# Mutations in a minibinder against a clostridial LytTR family protein

The target, a LytTR family DNA-binding domain-containing protein from Clostridium butyricum: MILKATNIIYLEAQNKDIYIHTRDNVYVQKNNLSYYENQLKECGFFRVHRSFIVNFNYVKSYTNKEVLLDNNEKVNLSRLKYKSFKDQLYLFIKKTAR

The starting design, an 88-residue minibinder: MNGKEIQVRLIDALKKVRDKLKEKGDKDKVSKLIEIAEKDGSEESRKDTIYEALLILYRARNSIDEGELLSLFRELVFLYEEVEKAFQ

In silico complex, binder last:
């Protein structure tokens, strides 16, 4: 099965599985988030927590503790990631606003 | 640009952003940012305000005229850079 990055909202690590949450479905893969972090780093994805990678295109809002996504789900945002999340989101928006 | 000039221009930019947004929820979020900007001129508050305004604009981009959208993005980015200069 081929998953297009544009359809991925976020990735979630649970035990030894990666749950890939897309616009349509949730797909399960055997791997770790570090693998996907490397594969997706040029596609507007950011690791917000040891258990979560989010796609900047689907970020609805955020606080210093969580990110709200377009599917109205919330994922944890690590305290140590908060500043870099904001900085990288800014750069993503600046780059894609052309 | 001095800090007061930046703040006045930031509030003006936020009002223009609010005027171009279609959804009341988005307008209300920007109104809250304006209230914050009227009370808090710290570097962190200014940067956070610009970050949030840019996200709101980005998400609403398909409902705003492309020329107006680009103008607002450029103004907010310019102000972000001025904030960084003012606090170096």
């Amino acid at each position: 099965m081929i998953l297009k990055a544009t359809n991925i909202i976020y990735l979630e690590a649970q035990n030894k599985d990666i749950y890939i949450h897309t616009r349509d479905n949730v797909y399960v893969q055997k791997n770790n988030l570090s693998y996907y972090e490397n594969q997706l780093k040029e596609c507007g994805f950011f690791r917000v927590h040891r258990s979560f990678i989010v796609n900047f295109n689907y970020v609805k809002s955020y606080t210093n503790k969580e990110v709200l996504l377009d599917n109205n789900e919330k994922v944890n945002l690590s305290r140590l990631k908060y500043k870099s999340f904001k900085d990288q989101l800014y750069l993503f928006i600046k780059k894609t606003a052309r | 640009m001095n800090g007061k000039e930046i703040q006045v221009r930031l509030i003006d930019a936020l009002k223009k952003v609010r005027d171009k947004l279609k959804e009341k929820g988005d307008k209300d979020k920007v109104s809250k940012l304006i209230e914050i900007a009227e009370k808090d001129g710290s570097e962190e508050s200014r940067k956070d305000t610009i970050y949030e305004a840019l996200l709101i604009l980005y998400r609403a981009r398909n409902s705003i005229d492309e020329g107006e959208l680009l103008s607002l993005f450029r103004e907010l980015v310019f102000l972000y850079e001025e904030v960084e200069k003012a606090f170096q």

The site lay mainly along the target's C-terminal helix, where Leu89, Tyr90, Phe92, Ile93 and Ala97 formed a largely nonpolar surface flanked by Lys86, Asp87 and Lys94. It extended to target residues Asn57, Val59, Lys60, Tyr62 and Asp70 in nearby loops and a strand. The binder met it with helices 3 and 4.

All structures and outcomes were computed rather than measured, with each mutation's effect inferred from the predicted interface. Every round mutated the running best, initially the starting design.

## 1. Asp48 to Glu and Leu70 to Ile

Binder Asp48, in helix 3, formed a salt bridge with target Lys86, while Leu70, in helix 4, only grazed target Ala97 and Arg98. In the prediction, the variant with Glu48 and Ile70 looked like a worse binder than the running best and was dropped.

Glu48 kept the salt bridge, and Ile70 made no lasting contact with the target. These small differences did not clearly explain the decline.

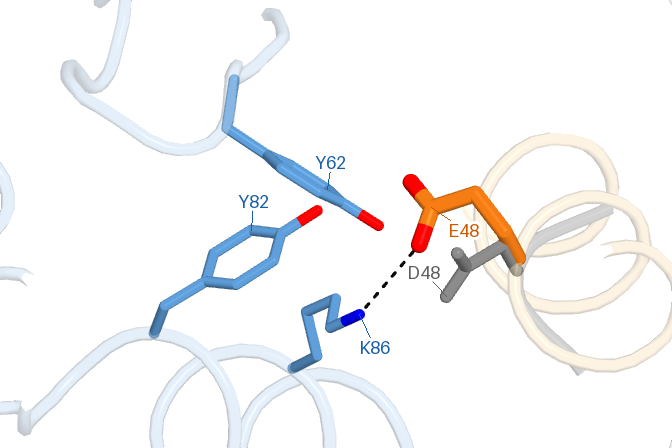
Binder Asp48 to Glu near target Tyr62, Tyr82 and Lys86, with the old side chain gray, the new one orange and target residues blue. Throughout, dashed lines are the polar contacts of just the one model drawn; the text goes by what most predictions agree on, which may be fewer bonds.

## 2. Leu55 to Ile

Binder Leu55, in helix 3, rested against target Tyr62, Leu89 and Ile93. With Ile in its place, the design was predicted to be a much weaker binder, so Leu stayed.

No reliable binding arrangement emerged. Ile is the same size as Leu but branches closer to the backbone, which suggested that this hydrophobic patch was sensitive to shape.

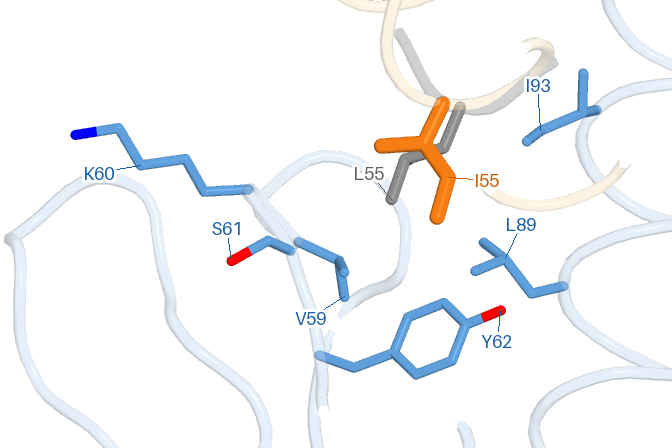
Binder Leu55 to Ile, with target Tyr62, Leu89 and Ile93.

## 3. Tyr51 to Phe

Binder Tyr51, in helix 3, lay against target Lys86 and Tyr90 and hydrogen-bonded to target Asp87. The Phe variant was expected to bind less avidly than the running best and was not kept.

Phe51 lost the hydrogen bond and touched target Tyr62 and Leu89 as well as Lys86 and Tyr90. Binder Glu81 gained a hydrogen bond to target Tyr90, but binder Leu55 lost contact with target Leu89. Without its hydroxyl anchor, the bulky ring may have shifted and crowded Leu55.

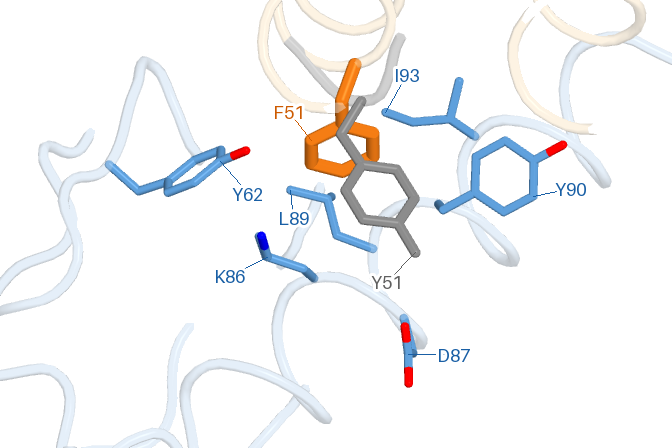
Binder Tyr51 to Phe, with target Tyr62, Lys86, Asp87, Leu89 and Tyr90.

## 4. Arg46 to Leu and Tyr58 to Phe

In binder helix 3, Arg46 had no consistent target contact, whereas Tyr58 hydrogen-bonded to target Asn57 and packed against target Phe92 and Ile93. The predicted effect of Leu46 with Phe58 was enhanced binding, and this variant became the running best.

Leu46 also stayed clear of the target. Phe58 gave up the hydrogen bond, kept its packing and added target Thr96. A wholly nonpolar ring may have settled better on this surface, although a contribution from Leu46 could not be excluded.

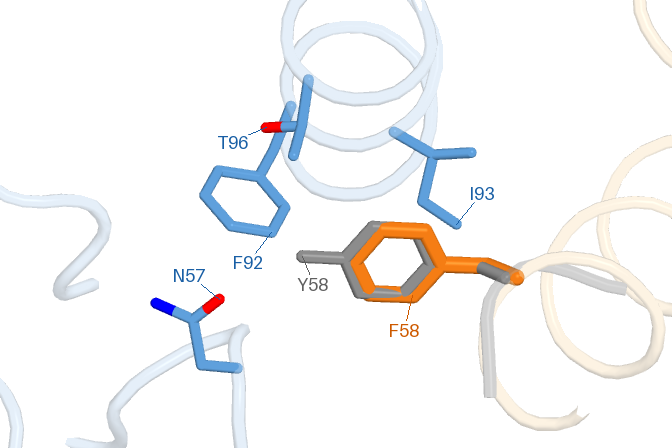
Binder Tyr58 to Phe, with target Asn57, Phe92, Ile93 and Thr96.

## 5. Phe58 to Leu and Tyr80 to Phe

Binder Phe58 covered target Phe92, Ile93 and Thr96, and Tyr80, in helix 4, leaned on target Tyr90. Changing them to Leu and Phe weakened predicted binding, and neither mutation was retained.

Leu58 no longer reached target Phe92, while Phe80 still met target Tyr90. Binder Leu54 gained contact with target Ile93, but the salt bridge from binder Glu81 to target Lys94 disappeared. Lost aromatic packing at position 58 was a plausible cause, though the missing hydroxyl at position 80 may also have mattered.

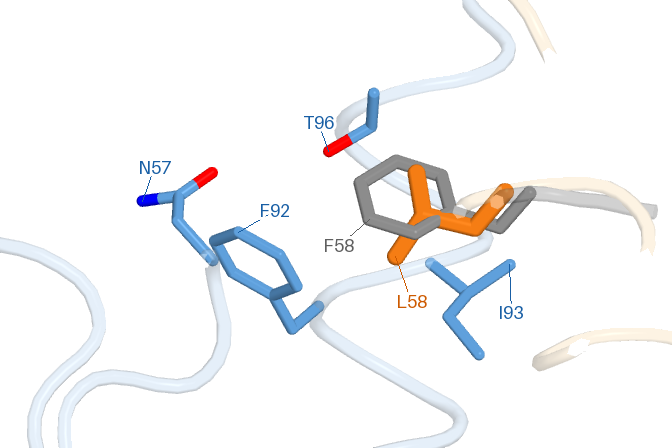
Binder Phe58 to Leu, with target Phe92, Ile93 and Thr96.

## 6. Phe58 to Leu and Arg59 to Lys

Binder Phe58 lay on target Phe92, Ile93 and Thr96. Its neighbor Arg59 packed against target Val59 and Lys60, hydrogen-bonded to the backbone of that valine and formed a salt bridge with target Asp70. The variant with Leu58 and Lys59 looked far worse than the running best in the prediction and was discarded.

The binder could not be placed with confidence. Lys keeps the charge but lacks the broad hydrogen-bonding group of Arg, so altering it alongside the ring may have loosened this whole end of the interface.

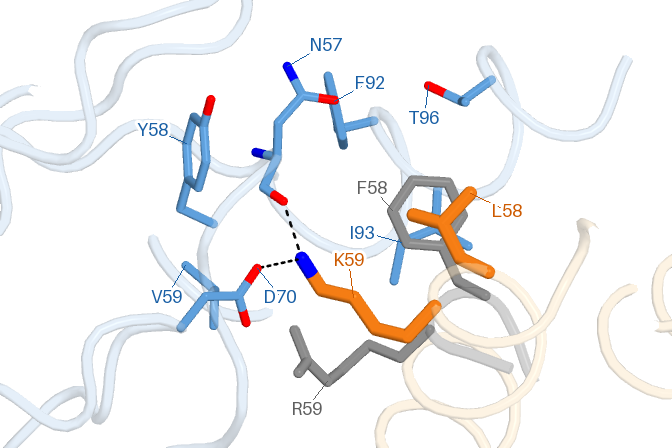
Binder Phe58 to Leu and Arg59 to Lys, with target Val59, Asp70, Phe92, Ile93 and Thr96.

## 7. Glu52 to Ala and Phe73 to Ala

Binder Glu52, in helix 3, brushed target Tyr62, and Phe73, in helix 4, sat against target Ala97. With Ala at both positions, the design was predicted to be a much weaker binder and was set aside.

Ala52 had no persistent target contact, and Ala73 scarcely reached target Ala97. New contacts from binder Leu70 to target Ala97 and from binder Val77 to target Tyr90 did not compensate. Removing the ring probably left a gap between the helices.

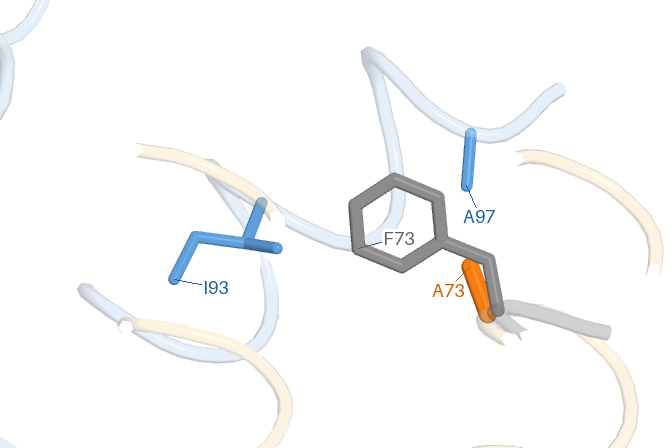
Binder Phe73 to Ala, with target Ile93 and Ala97.

## 8. Leu55 to Tyr and Val77 to Asp

Binder Leu55 filled the patch formed by target Tyr62, Leu89 and Ile93, while Val77, in helix 4, packed against target Lys94. The variant with Tyr55 and Asp77 was expected to bind far less avidly and was rejected.

The prediction gave no dependable complex. Tyr may have been too large for the patch, or Asp may have put a charge where nonpolar packing was needed.

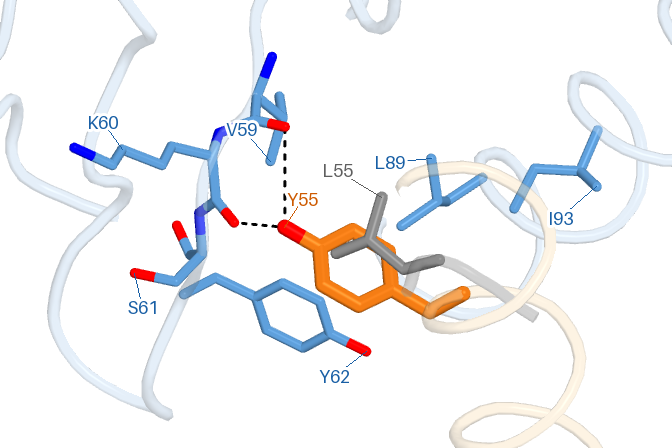
Binder Leu55 to Tyr, with target Tyr62, Leu89 and Ile93.

## 9. Glu52 to Ala and Phe73 to Met

Binder Glu52 still only skimmed target Tyr62, and Phe73 rested on target Ala97. The computed result of pairing Ala52 with Met73 was enhanced binding, making this the running best.

Ala52 stayed off the target, while Met73 reached target Thr96 and Ala97. Binder Leu70 now packed against that alanine, and binder Arg74 hydrogen-bonded to its backbone. This variant differed from that of round 7 only at position 73, so Met was clearly favored over Ala, probably because its long, flexible chain filled the space. The gain over the running best could still have owed something to Ala52.

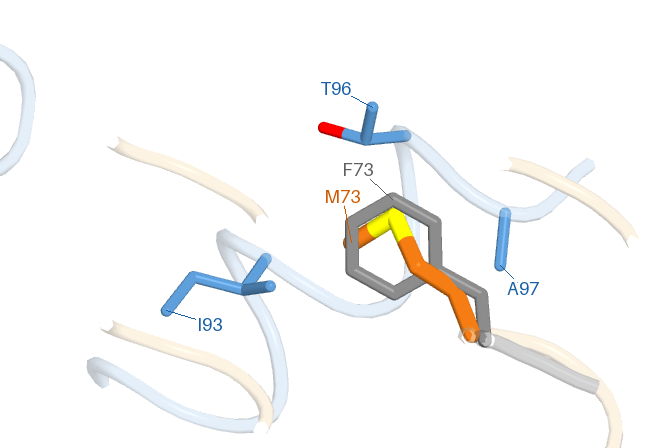
Binder Phe73 to Met, with target Ile93, Thr96 and Ala97.

## 10. Tyr51 to Thr

Binder Tyr51 packed against target Lys86 and Tyr90 and hydrogen-bonded to target Asp87. Replacing it with Thr strengthened predicted binding, and the mutation was carried forward.

Thr51 tucked against target Leu89 and Tyr90. Target Lys86 gained a salt bridge with binder Glu44 and packing from binder Asp48. The bond to target Asp87 was thus dispensable once the ring was gone too. Unlike Phe in round 3, the small side chain may have let helix 3 sit closer.

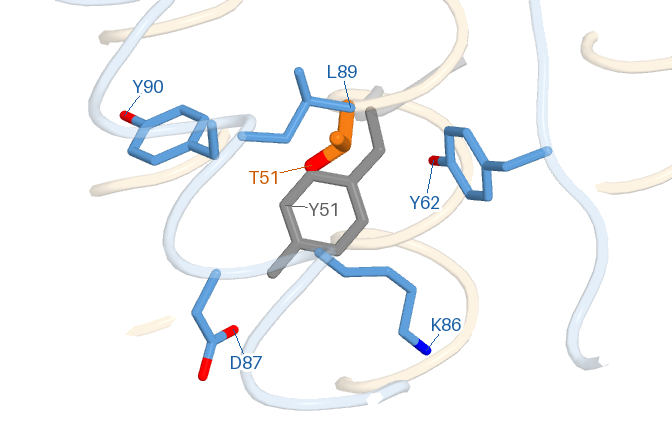
Binder Tyr51 to Thr, with target Lys86, Asp87, Leu89 and Tyr90.

## 11. Tyr80 to Leu

Binder Tyr80 lay against target Tyr90. In the prediction, the Leu variant looked like a much worse binder than the running best, and Tyr was retained.

Leu80 still touched target Tyr90, but binder Thr51 lost both that residue and target Leu89. The larger aromatic side chain may have been needed to keep this region seated.

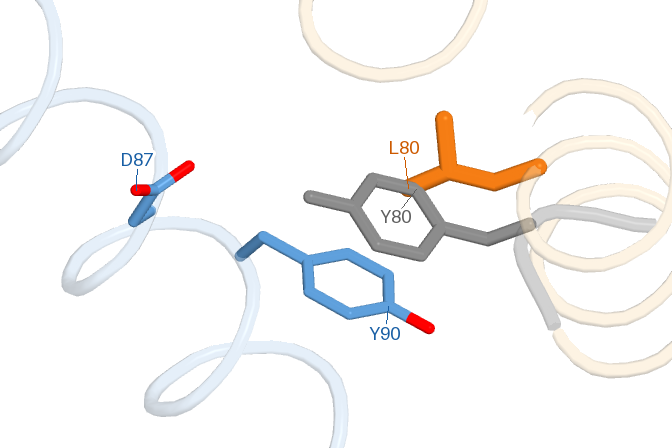
Binder Tyr80 to Leu, with target Asp87 and Tyr90.

## 12. Leu55 to Ile

The mutation from round 2 was tested on the updated design, where binder Leu55 still contacted target Tyr62, Leu89 and Ile93. The Ile variant was predicted to be a far weaker binder and was dropped.

This time a complex was resolved, with Ile55 touching the same residues. However, binder Thr51 came away from target Leu89 and Tyr90, and binder Arg59 approached the like charge of target Lys60. Branching near the backbone probably displaced helix 3, disturbing the neighbors on both sides.

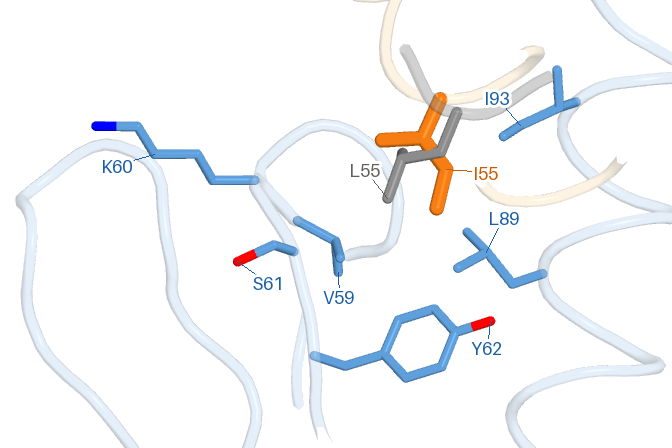
Binder Leu55 to Ile, with target Lys60, Tyr62, Leu89 and Ile93.

## 13. Leu55 to Pro and Glu81 to Ala

Binder Leu55 sat on target Tyr62, Leu89 and Ile93, and Glu81, in helix 4, formed a salt bridge with target Lys94. The variant with Pro55 and Ala81 was expected to bind much less avidly and was not kept.

No trustworthy placement was found. Pro lacks a backbone amide hydrogen and tends to kink helices, making it the likelier cause, although Ala81 was not tested alone.

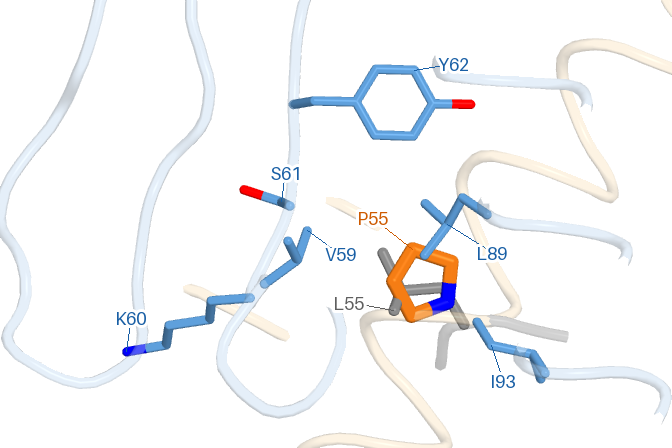
Binder Leu55 to Pro, with target Tyr62, Leu89 and Ile93.

## 14. Arg59 to Lys and Tyr80 to Leu

Binder Arg59 engaged target Val59, Lys60 and Asp70, while Tyr80 packed against target Tyr90. The prediction for Lys59 with Leu80 was sharply reduced binding, leaving the running best unchanged.

Lys59 kept the salt bridge and its contacts with target Val59, added a hydrogen bond to the backbone of target Asn57, and lost target Lys60. Leu80 still met target Tyr90, but binder Thr51 lost its packing and binder Glu44 its salt bridge. Leu80 alone had caused a large decline in round 11, so the result said little about Lys59.

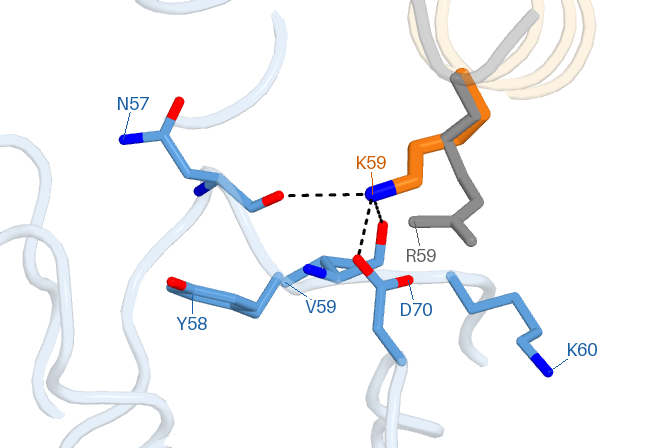
Binder Arg59 to Lys, with target Asn57, Val59, Lys60 and Asp70.

## 15. Val77 to Ala

Binder Val77 packed against target Lys94. Shortening it to Ala left predicted binding about as it was, and the running best kept Val.

Ala77 lost that packing and showed a backbone hydrogen bond to target Tyr90. Either the exchange was even or the original contact contributed little.

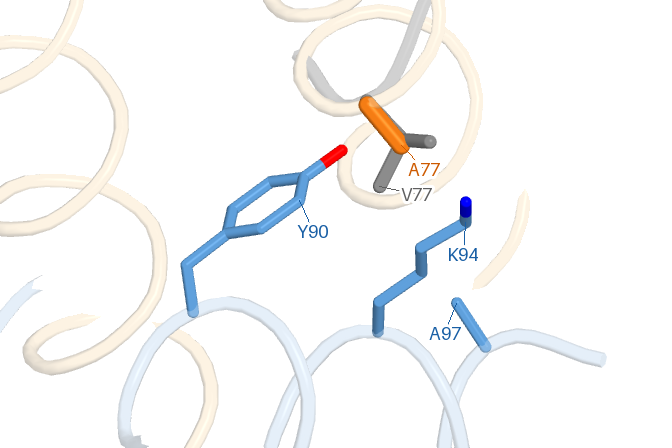
Binder Val77 to Ala, with target Tyr90, Lys94 and Ala97.

## 16. Leu55 to Asn and Tyr80 to Phe

Binder Leu55 contacted target Tyr62, Leu89 and Ile93, and Tyr80 contacted target Tyr90. The modelled variant with Asn55 and Phe80 looked like a far worse binder and was discarded.

The binder adopted a different orientation, with Asn55 hydrogen-bonded to target Lys94 and Phe80 against target Ala97 and Arg98. Phe80 had caused no such move in round 5, so the likelier trigger was a polar amide facing the hydrophobic patch.

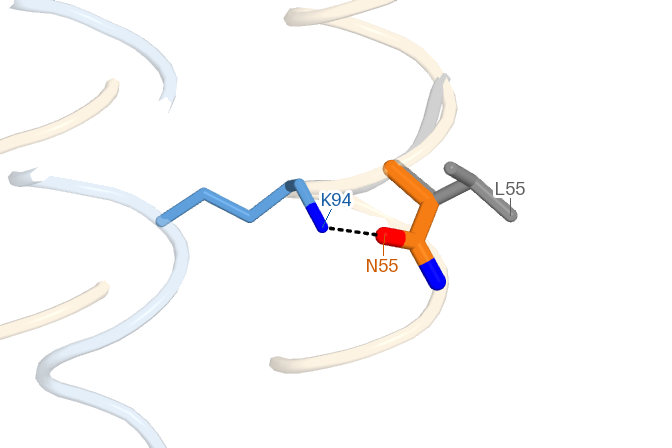
Binder Leu55 to Asn near target Lys94, with the old binder superimposed on the new pose.

## 17. Glu44 to Asp and Glu81 to Trp

Binder Glu44, in helix 3, and Glu81 formed salt bridges with target Lys86 and Lys94, respectively. With Asp44 and Trp81, the design was predicted to be about as effective a binder as the running best, which stayed in place.

Neither new residue held a contact with the target, and binder Arg74 came near the like charge of target Arg98. Both salt bridges appeared expendable, perhaps because water competes well for charges at an interface's edge.

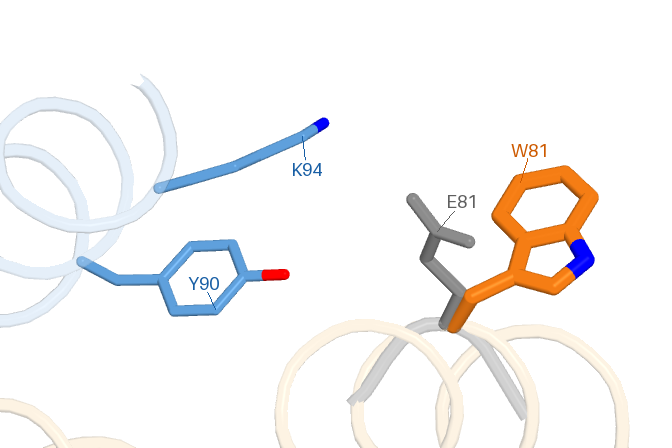
Binder Glu81 to Trp, with target Tyr90 and Lys94.

## The final design

The overall best was the design from round 10: MNGKEIQVRLIDALKKVRDKLKEKGDKDKVSKLIEIAEKDGSEESLKDTITAALLILFRARNSIDEGELLSLMRELVFLYEEVEKAFQ

It carried Arg46 to Leu, Tyr51 to Thr, Glu52 to Ala, Tyr58 to Phe and Phe73 to Met. Its interface was modelled with confidence, and it was predicted to bind far better than the starting design.

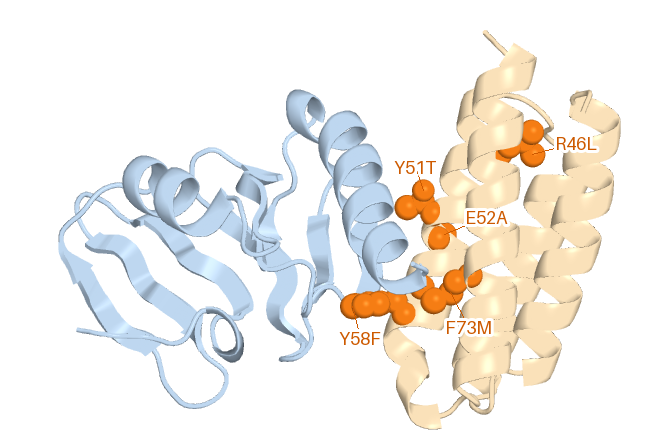
The final complex, with the target pale blue, the binder pale orange and side chains that differ from the start as orange spheres.

## What this target wants from a binder

The predictions favored a closely fitted, mostly nonpolar center. Binder Leu55, against target Tyr62, Leu89 and Ile93, was especially sensitive: even Ile was strongly disfavored, as were the paired mutations that introduced Tyr, Pro or Asn. Beside it, small Thr51 was preferred to either aromatic residue, and Leu54, never varied, packed against target Tyr90 and Ile93.

Around this center, the favored design placed Tyr80 against target Tyr90, Phe58 against target Phe92, Ile93 and Thr96, and Met73 against target Ala97. The predictions argued against Leu at position 80, Ala at position 73 and, less directly, Leu at position 58.

Among polar contacts, the best design retained binder Arg59 at target Val59 and Asp70, and binder Asp48 at target Lys86, although neither was mutated alone. Binder positions 44, 77 and 81 tolerated some change. Overall, the predictions favored preserving the shape of the central packing over keeping peripheral salt bridges.